User: The target is a rhodanese domain-containing protein from Candidatus Marsarchaeota, possibly just one domain of it.

Target sequence: MSTFEEVDPNFVRQKLNDPEFQIVDVRTPLEYQRYHIPGSILIPLQYIFDLVDLLDNGKKIIFVCEHGNRSAVACLQLSHLFKAAYNMSGGMQAWLKRGYEVEQGFDEKAYLWIKHLEKRGYVTGS

The starting binder is a 64-residue minibinder: SRERLVQIILREMVHEMQDLGFSQEQIDEFIEKFKEIAEKFSGSDEEMVLALMVWSTKFIEENQ

Backbone model:
Amino acid sequence: MSTFEEVDPNFVRQKLNDPEFQIVDVRTPLEYQRYHIPGSILIPLQYIFDLVDLLDNGKKIIFVCEHGNRSAVACLQLSHLFKAAYNMSGGMQAWLKRGYEVEQGFDEKAYLWIKHLEKRGYVTGS
Amino acid sequence: SRERLVQIILREMVHEMQDLGFSQEQIDEFIEKFKEIAEKFSGSDEEMVLALMVWSTKFIEENQ
């Protein structure tokens, strides 16, 4: 049995301003800046397993990627850490197909992962 | 440190360029310009991170 639920973009859209939910985009910075769900936090998938303390484990979490596959990986590995976990089926492509509003570019939510990696002493020497 | 922030961003952007099929010549040009911007930046670390991310994604999109 999966410890997370598959949800459609309509479910996620209804939660945009719900303080019990946090929306985490696991795509790349290039993908995120082109369009993203309003209020979503960017944490690329390759780093998220080391950065879970950026997230509030007392809340419900929605993982999002471009097509729903990368975010399902995040759900499979991380859902047990949160009050409840959800994968947005079809990802941002499904969100866009429904015509839902997006934001573009970068704000503080787009670079928290960089600051956190730096605090942990992350280096690129390999 | 500021240098660590710069290296984290650079590594990510270069990786994205490699995945997108940029030539090594294009990546070398990116690195040179990226480092110049980082070295000359006079704002806070947070302002620098934003500036580098914005410039990098614009460079990549303009050169695809």
């Amino acid at each position: 049995m999966s410890t997370f639920e598959e949800v459609d973009p309509n479910f996620v859209r209804q939660k945009l301003n719900d303080p019990e939910f946090q929306i985490v985009d696991v795509r790349t910075p290039l993908e995120y800046q082109r369009y993203h769900i309003p209020g979503s936090i960017l944490i690329p998938l390759q780093y998220i397993f080391d950065l879970v303390d950026l997230l509030d484990n007392g809340k419900k979490i929605i993982f999002v990627c471009e097509h729903g596959n990368r975010s399902a990986v995040a759900c499979l590995q991380l859902s047990h850490l949160f009050k409840a976990a959800y994968n947005m089926s079809g990802g941002m492509q499904a969100w866009l197909k429904r015509g839902y509003e997006v934001e573009q570019g970068f704000d503080e939510k787009a670079y928290l992962w960089i600051k956190h990696l730096e605090k942990r002493g992350y280096v690129t020497g390999s | 440190s500021r240098e660590r922030l710069v290296q984290i961003i650079l590594r990510e952007m270069v990786h994205e360029m490699q995945d997108l099929g940029f030539s090594q010549e294009q990546i070398d040009e990116f690195i040179e310009k990226f480092k110049e911007i980082a070295e000359k930046f006079s704002g806070s670390d947070e302002e620098m991170v934003l500036a580098l991310m914005v410039w990098s994604t614009k460079f990549i999109e303009e050169n695809q």

Where does it sit?

Reply: Its first and third helices lie across a mostly helical site. One side includes target P29, L30, Q33, R34, Q46 and Y47; the other runs from target F106 through Y111, W113 and I114 to T124. None of these binders has been made or tested, so all structures and binding effects are computed predictions.

User: Each round is compared with the best design so far, the reference. What does E to A at position 12 do in round 1?

Reply: Predicted binding is improved, and this becomes the reference. In the binder's first helix, E12 lies against target P29 and W113 and hydrogen bonds to Q46 and Y47. Alanine gives up those bonds but touches target Y47 and W113, while binder H15 picks up a hydrogen bond to target Q46. The benefit may come from removing a charge that is costly to bury beside aromatic rings.

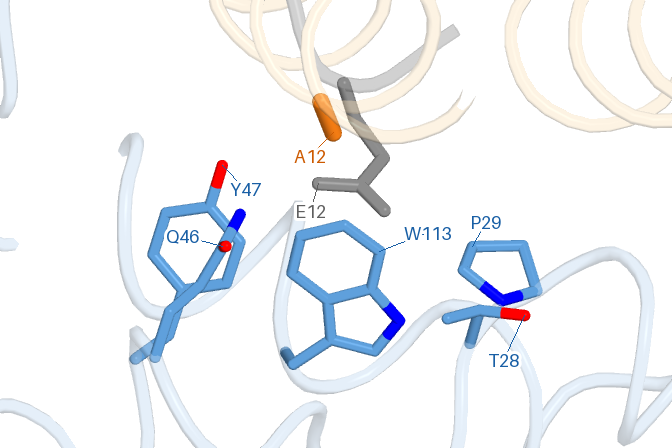
E to A at binder position 12 near target P29, Q46, Y47 and W113, with the old side chain gray, the new one orange and target residues blue. Throughout, dashed lines are the polar contacts of just the one model drawn; the text goes by what most predictions agree on, which may be fewer bonds.

User: Round 2 combines A to F at position 12, E to A at 46 and L to Y at 50. What happens?

Reply: Predicted binding is greatly reduced, so the reference stays. Binder F12 adds contacts with target P29, P44 and Q46, but binder H15 loses its hold on Q46. In the third helix, binder A46 gives up a hydrogen bond to target Y111 and hardly reaches it, while binder Y50 meets target F106 as leucine does. Crowding at 12 or the lost bond could matter, but the effects cannot be separated.

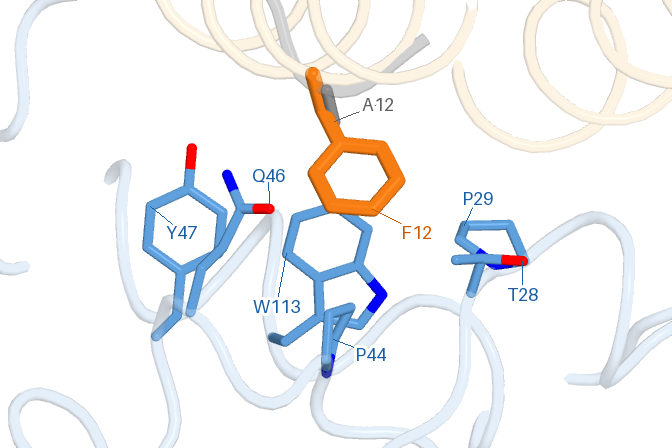
A to F at binder position 12, with target P29, P44, Q46, Y47 and W113.

User: And round 3, T to V at position 57?

Reply: Predicted binding is essentially unchanged, and threonine stays. This third-helix residue rests on target L30 and F106. The similarly shaped valine keeps both contacts and adds target Q33, suggesting that the hydroxyl is dispensable.

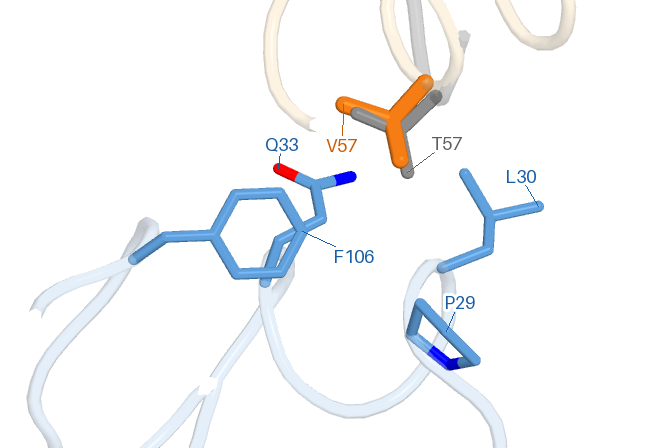
T to V at binder position 57, with target L30, Q33 and F106.

User: Round 4 is R to L at position 11. How does it compare?

Reply: It leaves predicted binding about the same and is not kept. Binder R11, in the first helix, hydrogen bonds to target Y122 and the backbone of T124. Leucine only rests against T124, so those bonds seem to bring little net benefit, perhaps because water satisfies the same groups.

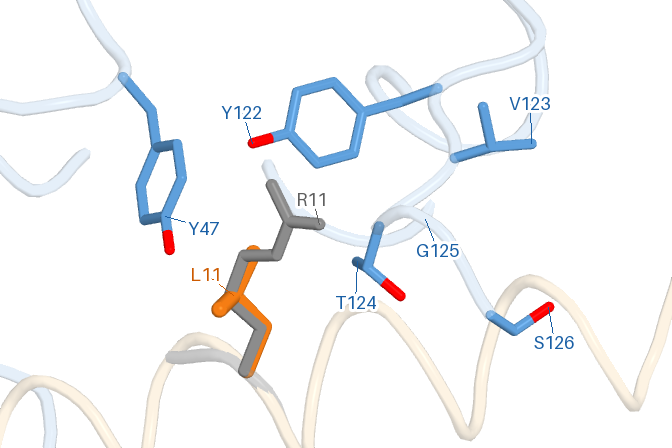
R to L at binder position 11, with target Y47, Y122 and T124.

User: What about L to F at position 20 in round 5?

Reply: Predicted binding is sharply reduced, and leucine stays. Binder L20, late in the first helix, only grazes target L30, whereas phenylalanine packs against it. That added contact does not explain the loss; the ring might disturb the binder's own packing.

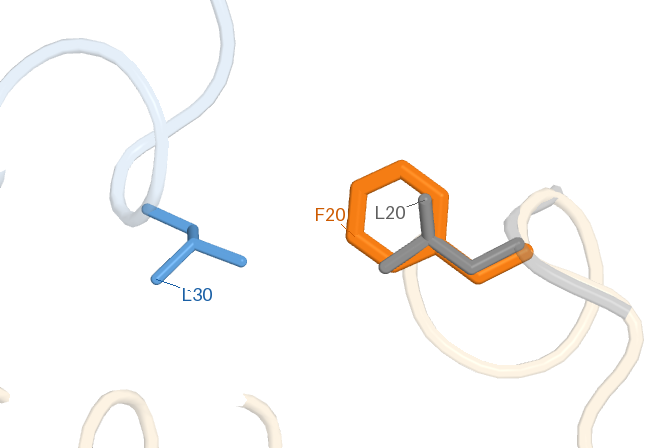
L to F at binder position 20, with target L30.

User: Round 6 makes R to Q at position 4, L to T at 20 and V to A at 49. What follows?

Reply: Predicted binding is heavily reduced, and none is adopted. The variant cannot be placed reliably on the target, so its contacts are unknown. In the reference, binder R4 forms a salt bridge with target E118 and a hydrogen bond to the backbone of Y122, binder L20 skims target L30, and binder V49 touches target Y111. Losing the charge or shrinking either hydrophobic side chain could contribute.

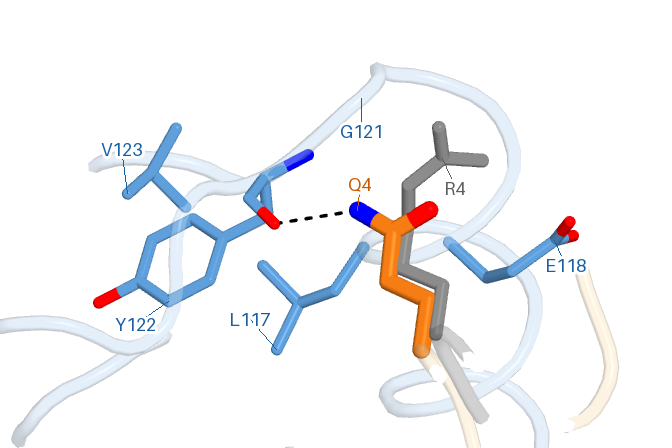
R to Q at binder position 4, with target E118, G121 and Y122.

User: Round 7 brings R to H at position 11, M to F at 13 and E to D at 46. What is the result?

Reply: Together they improve predicted binding, and all three enter the reference. Binder H11 keeps contact with target T124 without arginine's hydrogen bonds, and binder F13 replaces methionine against target P29. Binder D46 still touches target Y111 and gains a salt bridge with K115. Binder L5 and M53 also gain contacts, with target K115 and Y111 respectively. Both the ion pair and an aromatic ring against proline are plausible benefits, but no single substitution can take the credit.

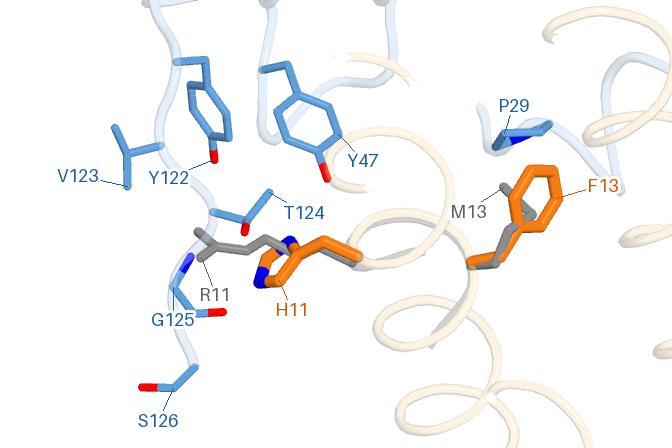
R to H at binder position 11 and M to F at 13, with target P29, Y47, Y122 and T124.

User: How does round 8 go, with E to D at position 16?

Reply: Predicted binding is about unchanged, so glutamate remains. From the first helix, binder E16 touches target T28 and L30, hydrogen bonding to T28 and the L30 backbone. The shorter aspartate keeps only the T28 contact, which suggests those bonds are not essential.

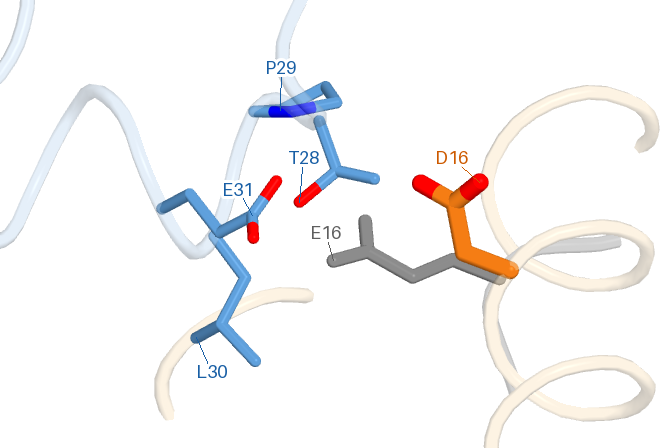
E to D at binder position 16, with target T28, P29, L30 and E31.

User: Round 9 substitutes V to I at position 49. What does that do?

Reply: Predicted binding is improved, and I49 joins the reference. On the third helix, valine reaches only target Y111, while isoleucine also reaches I114 and K115. The extra carbon probably fills space along this target helix and buries more nonpolar surface.

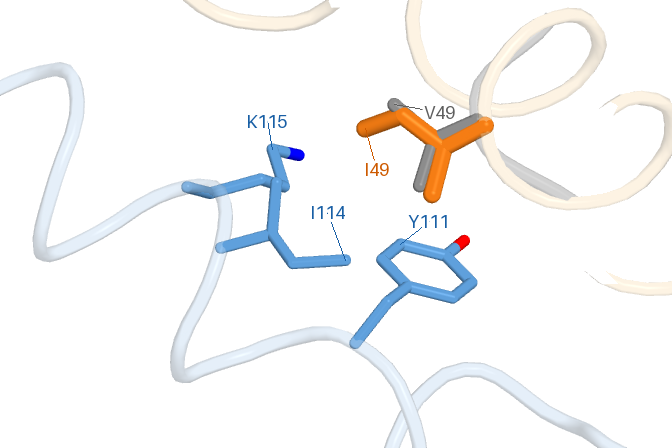
V to I at binder position 49, with target Y111, I114 and K115.

User: And D to M at position 46 in round 10?

Reply: This reduces predicted binding, so aspartate stays. In the current reference, binder D46 hydrogen bonds to target Y111 and forms a salt bridge with K115. Methionine retains only packing on Y111, and binder I49 loses touch with target K115 too. This single substitution suggests that the carboxylate offers something nonpolar contact cannot replace.

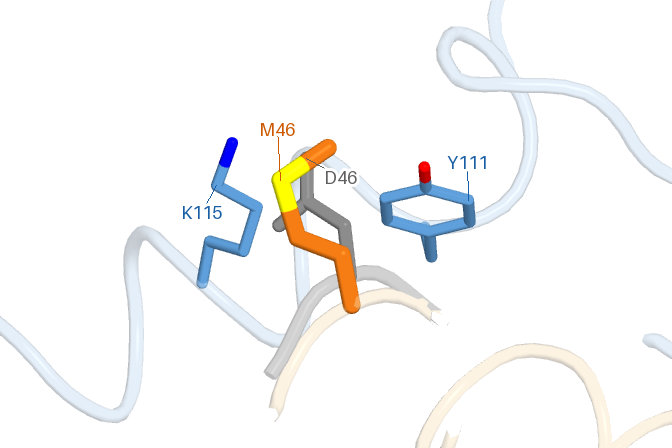
D to M at binder position 46, with target Y111 and K115.

User: Round 11 has L to I at position 50, T to R at 57 and E to D at 61. How does it fare?

Reply: Predicted binding is much reduced, and the reference stands. All three lie in the third helix. Binder I50 touches target Y111 instead of F106. Binder R57 also leaves target F106 and puts a positive charge near target R34. Binder D61 keeps the salt bridge to that arginine but loses target L30. Repulsion and poorer packing are both plausible causes, though neither is isolated.

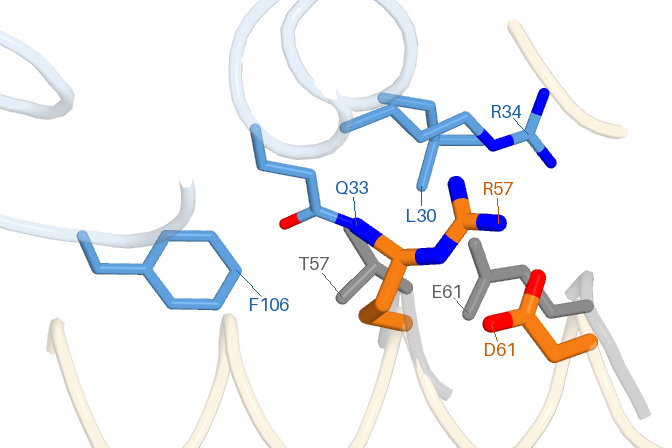
T to R at binder position 57 and E to D at 61, with target L30, Q33, R34 and F106.

User: What does A to Q at position 12 give in round 12?

Reply: There is no clear change in predicted binding, and alanine stays. Glutamine keeps the contact with target W113 and adds P29. Since it is about as large as the original glutamate, this supports the inference that charge, more than size, is the drawback there.

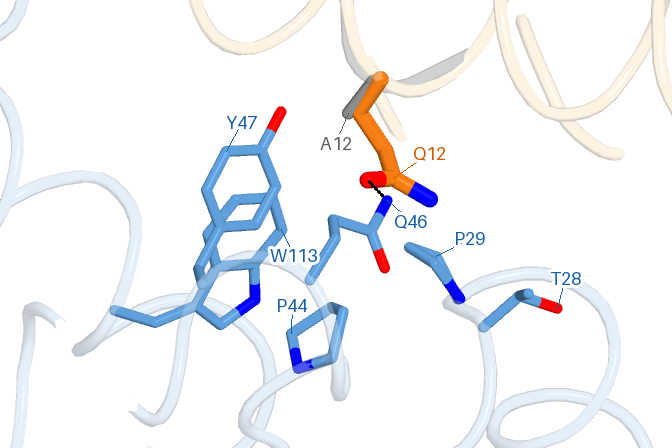
A to Q at binder position 12, with target P29, Q46, Y47 and W113.

User: Round 13 is I to R at position 8. What happens?

Reply: Predicted binding is severely reduced, with no dependable placement on the target, so isoleucine remains. Binder I8, in the first helix, nestles among target I114, L117, E118 and Y122. Burying a long, charged side chain in this largely hydrophobic patch is probably too costly, even with E118 nearby.

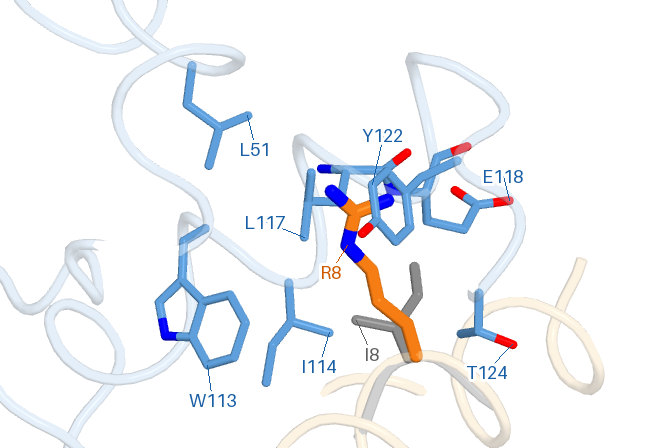
I to R at binder position 8, laid onto the earlier design's pose, with target I114, L117, E118 and Y122.

User: Round 14 tries T to V at position 57 on the current reference. What comes of it?

Reply: Again predicted binding is essentially unchanged, and threonine is retained. Both side chains touch target L30, Q33 and F106, although with valine binder E61 loses contact with target L30. Either small, branched residue appears to fit.

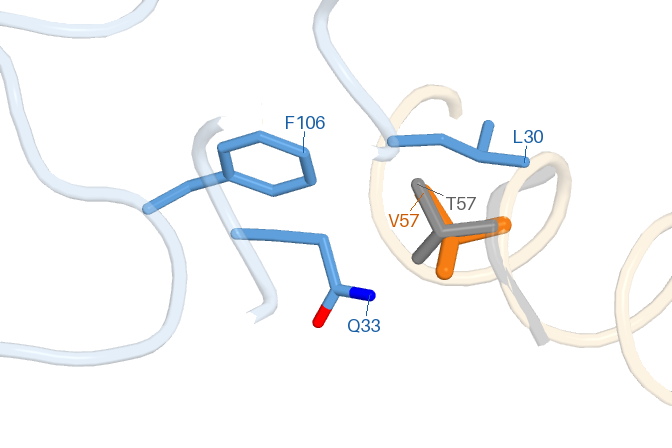
T to V at binder position 57, with target L30, Q33 and F106.

User: And H to L at position 15 in round 15?

Reply: Predicted binding stays about level, so the reference keeps histidine. Binder H15, in the first helix, hydrogen bonds to target Q46, while leucine only brushes Q46 and Y47. The bond from binder H11 to target Y47 also disappears, suggesting that these polar contacts contribute little.

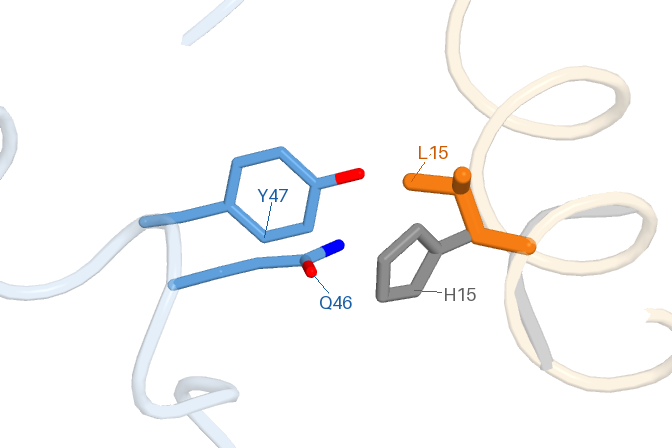
H to L at binder position 15, with target Q46 and Y47.

User: Round 16 combines A to Q at position 12, F to Q at 13 and D to K at 46. What is the outcome?

Reply: Predicted binding is strongly reduced, and all three are dropped. Binder Q12 spreads beyond target W113 to P29, P44 and Y47, and binder Q13 puts a polar group in place of the ring against target P29. Binder K46 makes no lasting contact, forfeiting the bonds to target Y111 and K115. Because Q12 alone is tolerated, suspicion falls on the other two. The loss of the carboxylate fits the methionine result, but its share is unknown.

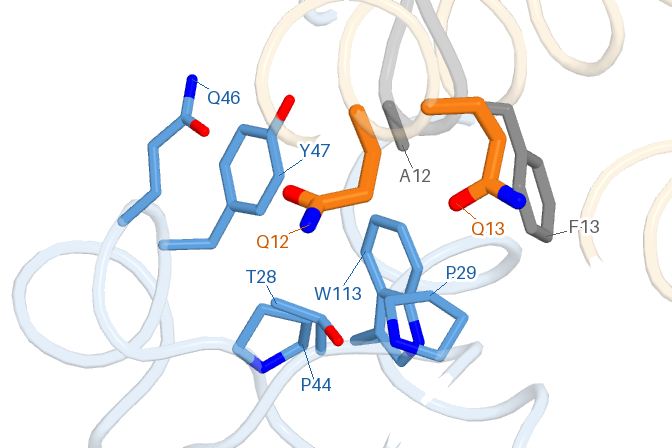
A to Q at binder position 12 and F to Q at 13, with target P29, P44, Y47 and W113.

User: What about E to K at position 16 in round 17?

Reply: Predicted binding is greatly reduced, and glutamate stays. Lysine touches only target T28, losing the hydrogen bonds and the L30 contact. Aspartate loses the same contacts without penalty, so they do not explain this result. The reversed charge or longer side chain is a likelier cause.

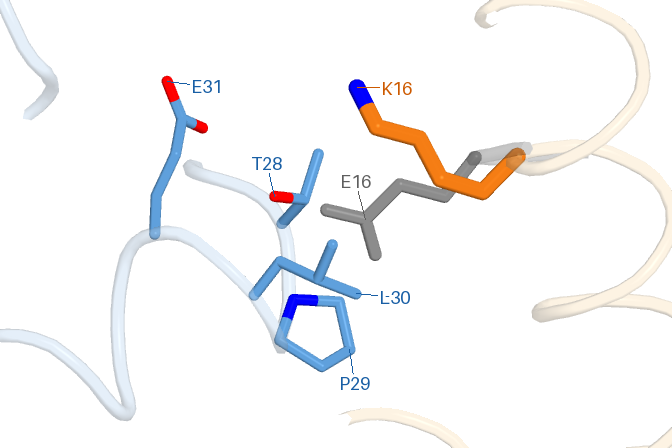
E to K at binder position 16, with target T28, P29, L30 and E31.

User: Which design is best overall?

Reply: The reference from round 9, whose predicted binding is greatly improved over the start, with a confidently modelled interface. It carries R to H at position 11, E to A at 12, M to F at 13, E to D at 46 and V to I at 49.

Final sequence: SRERLVQIILHAFVHEMQDLGFSQEQIDEFIEKFKEIAEKFSGSDDEMILALMVWSTKFIEENQ

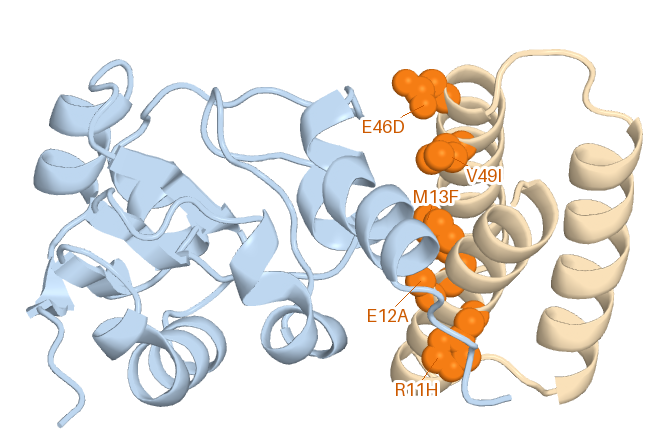
The whole final complex, with the target pale blue, the binder pale orange and side chains that differ from the start as orange spheres.

User: What does this target want from a binder?

Reply: The predictions favor a hydrophobic center around target I114, with binder I8 reaching L117 and Y122 and binder I49 reaching Y111. Binder L5, I9 and M53 also line this patch, and L50 covers target F106, though none is varied alone. Binder position 12 does best uncharged, as alanine or glutamine beside target W113. Position 57 takes threonine or valine against target L30 and F106. Binder F13 on target P29 has support only in combination.

Around that center, the predictions favor aspartate at binder position 46, facing target Y111 and K115, and either acidic residue at 16, near target T28. Binder R4 and E61 sit opposite the complementary charges of target E118 and R34, with their individual worth unresolved. Binder positions 11 and 15 tolerate leucine.

The binder substitutions to avoid are arginine at 8, lysine at 16, phenylalanine at 20 and methionine at 46, each of which reduces predicted binding on its own. Phenylalanine at 12, glutamine at 13, lysine at 46 and arginine at 57 deserve caution too, although each appears only alongside other substitutions.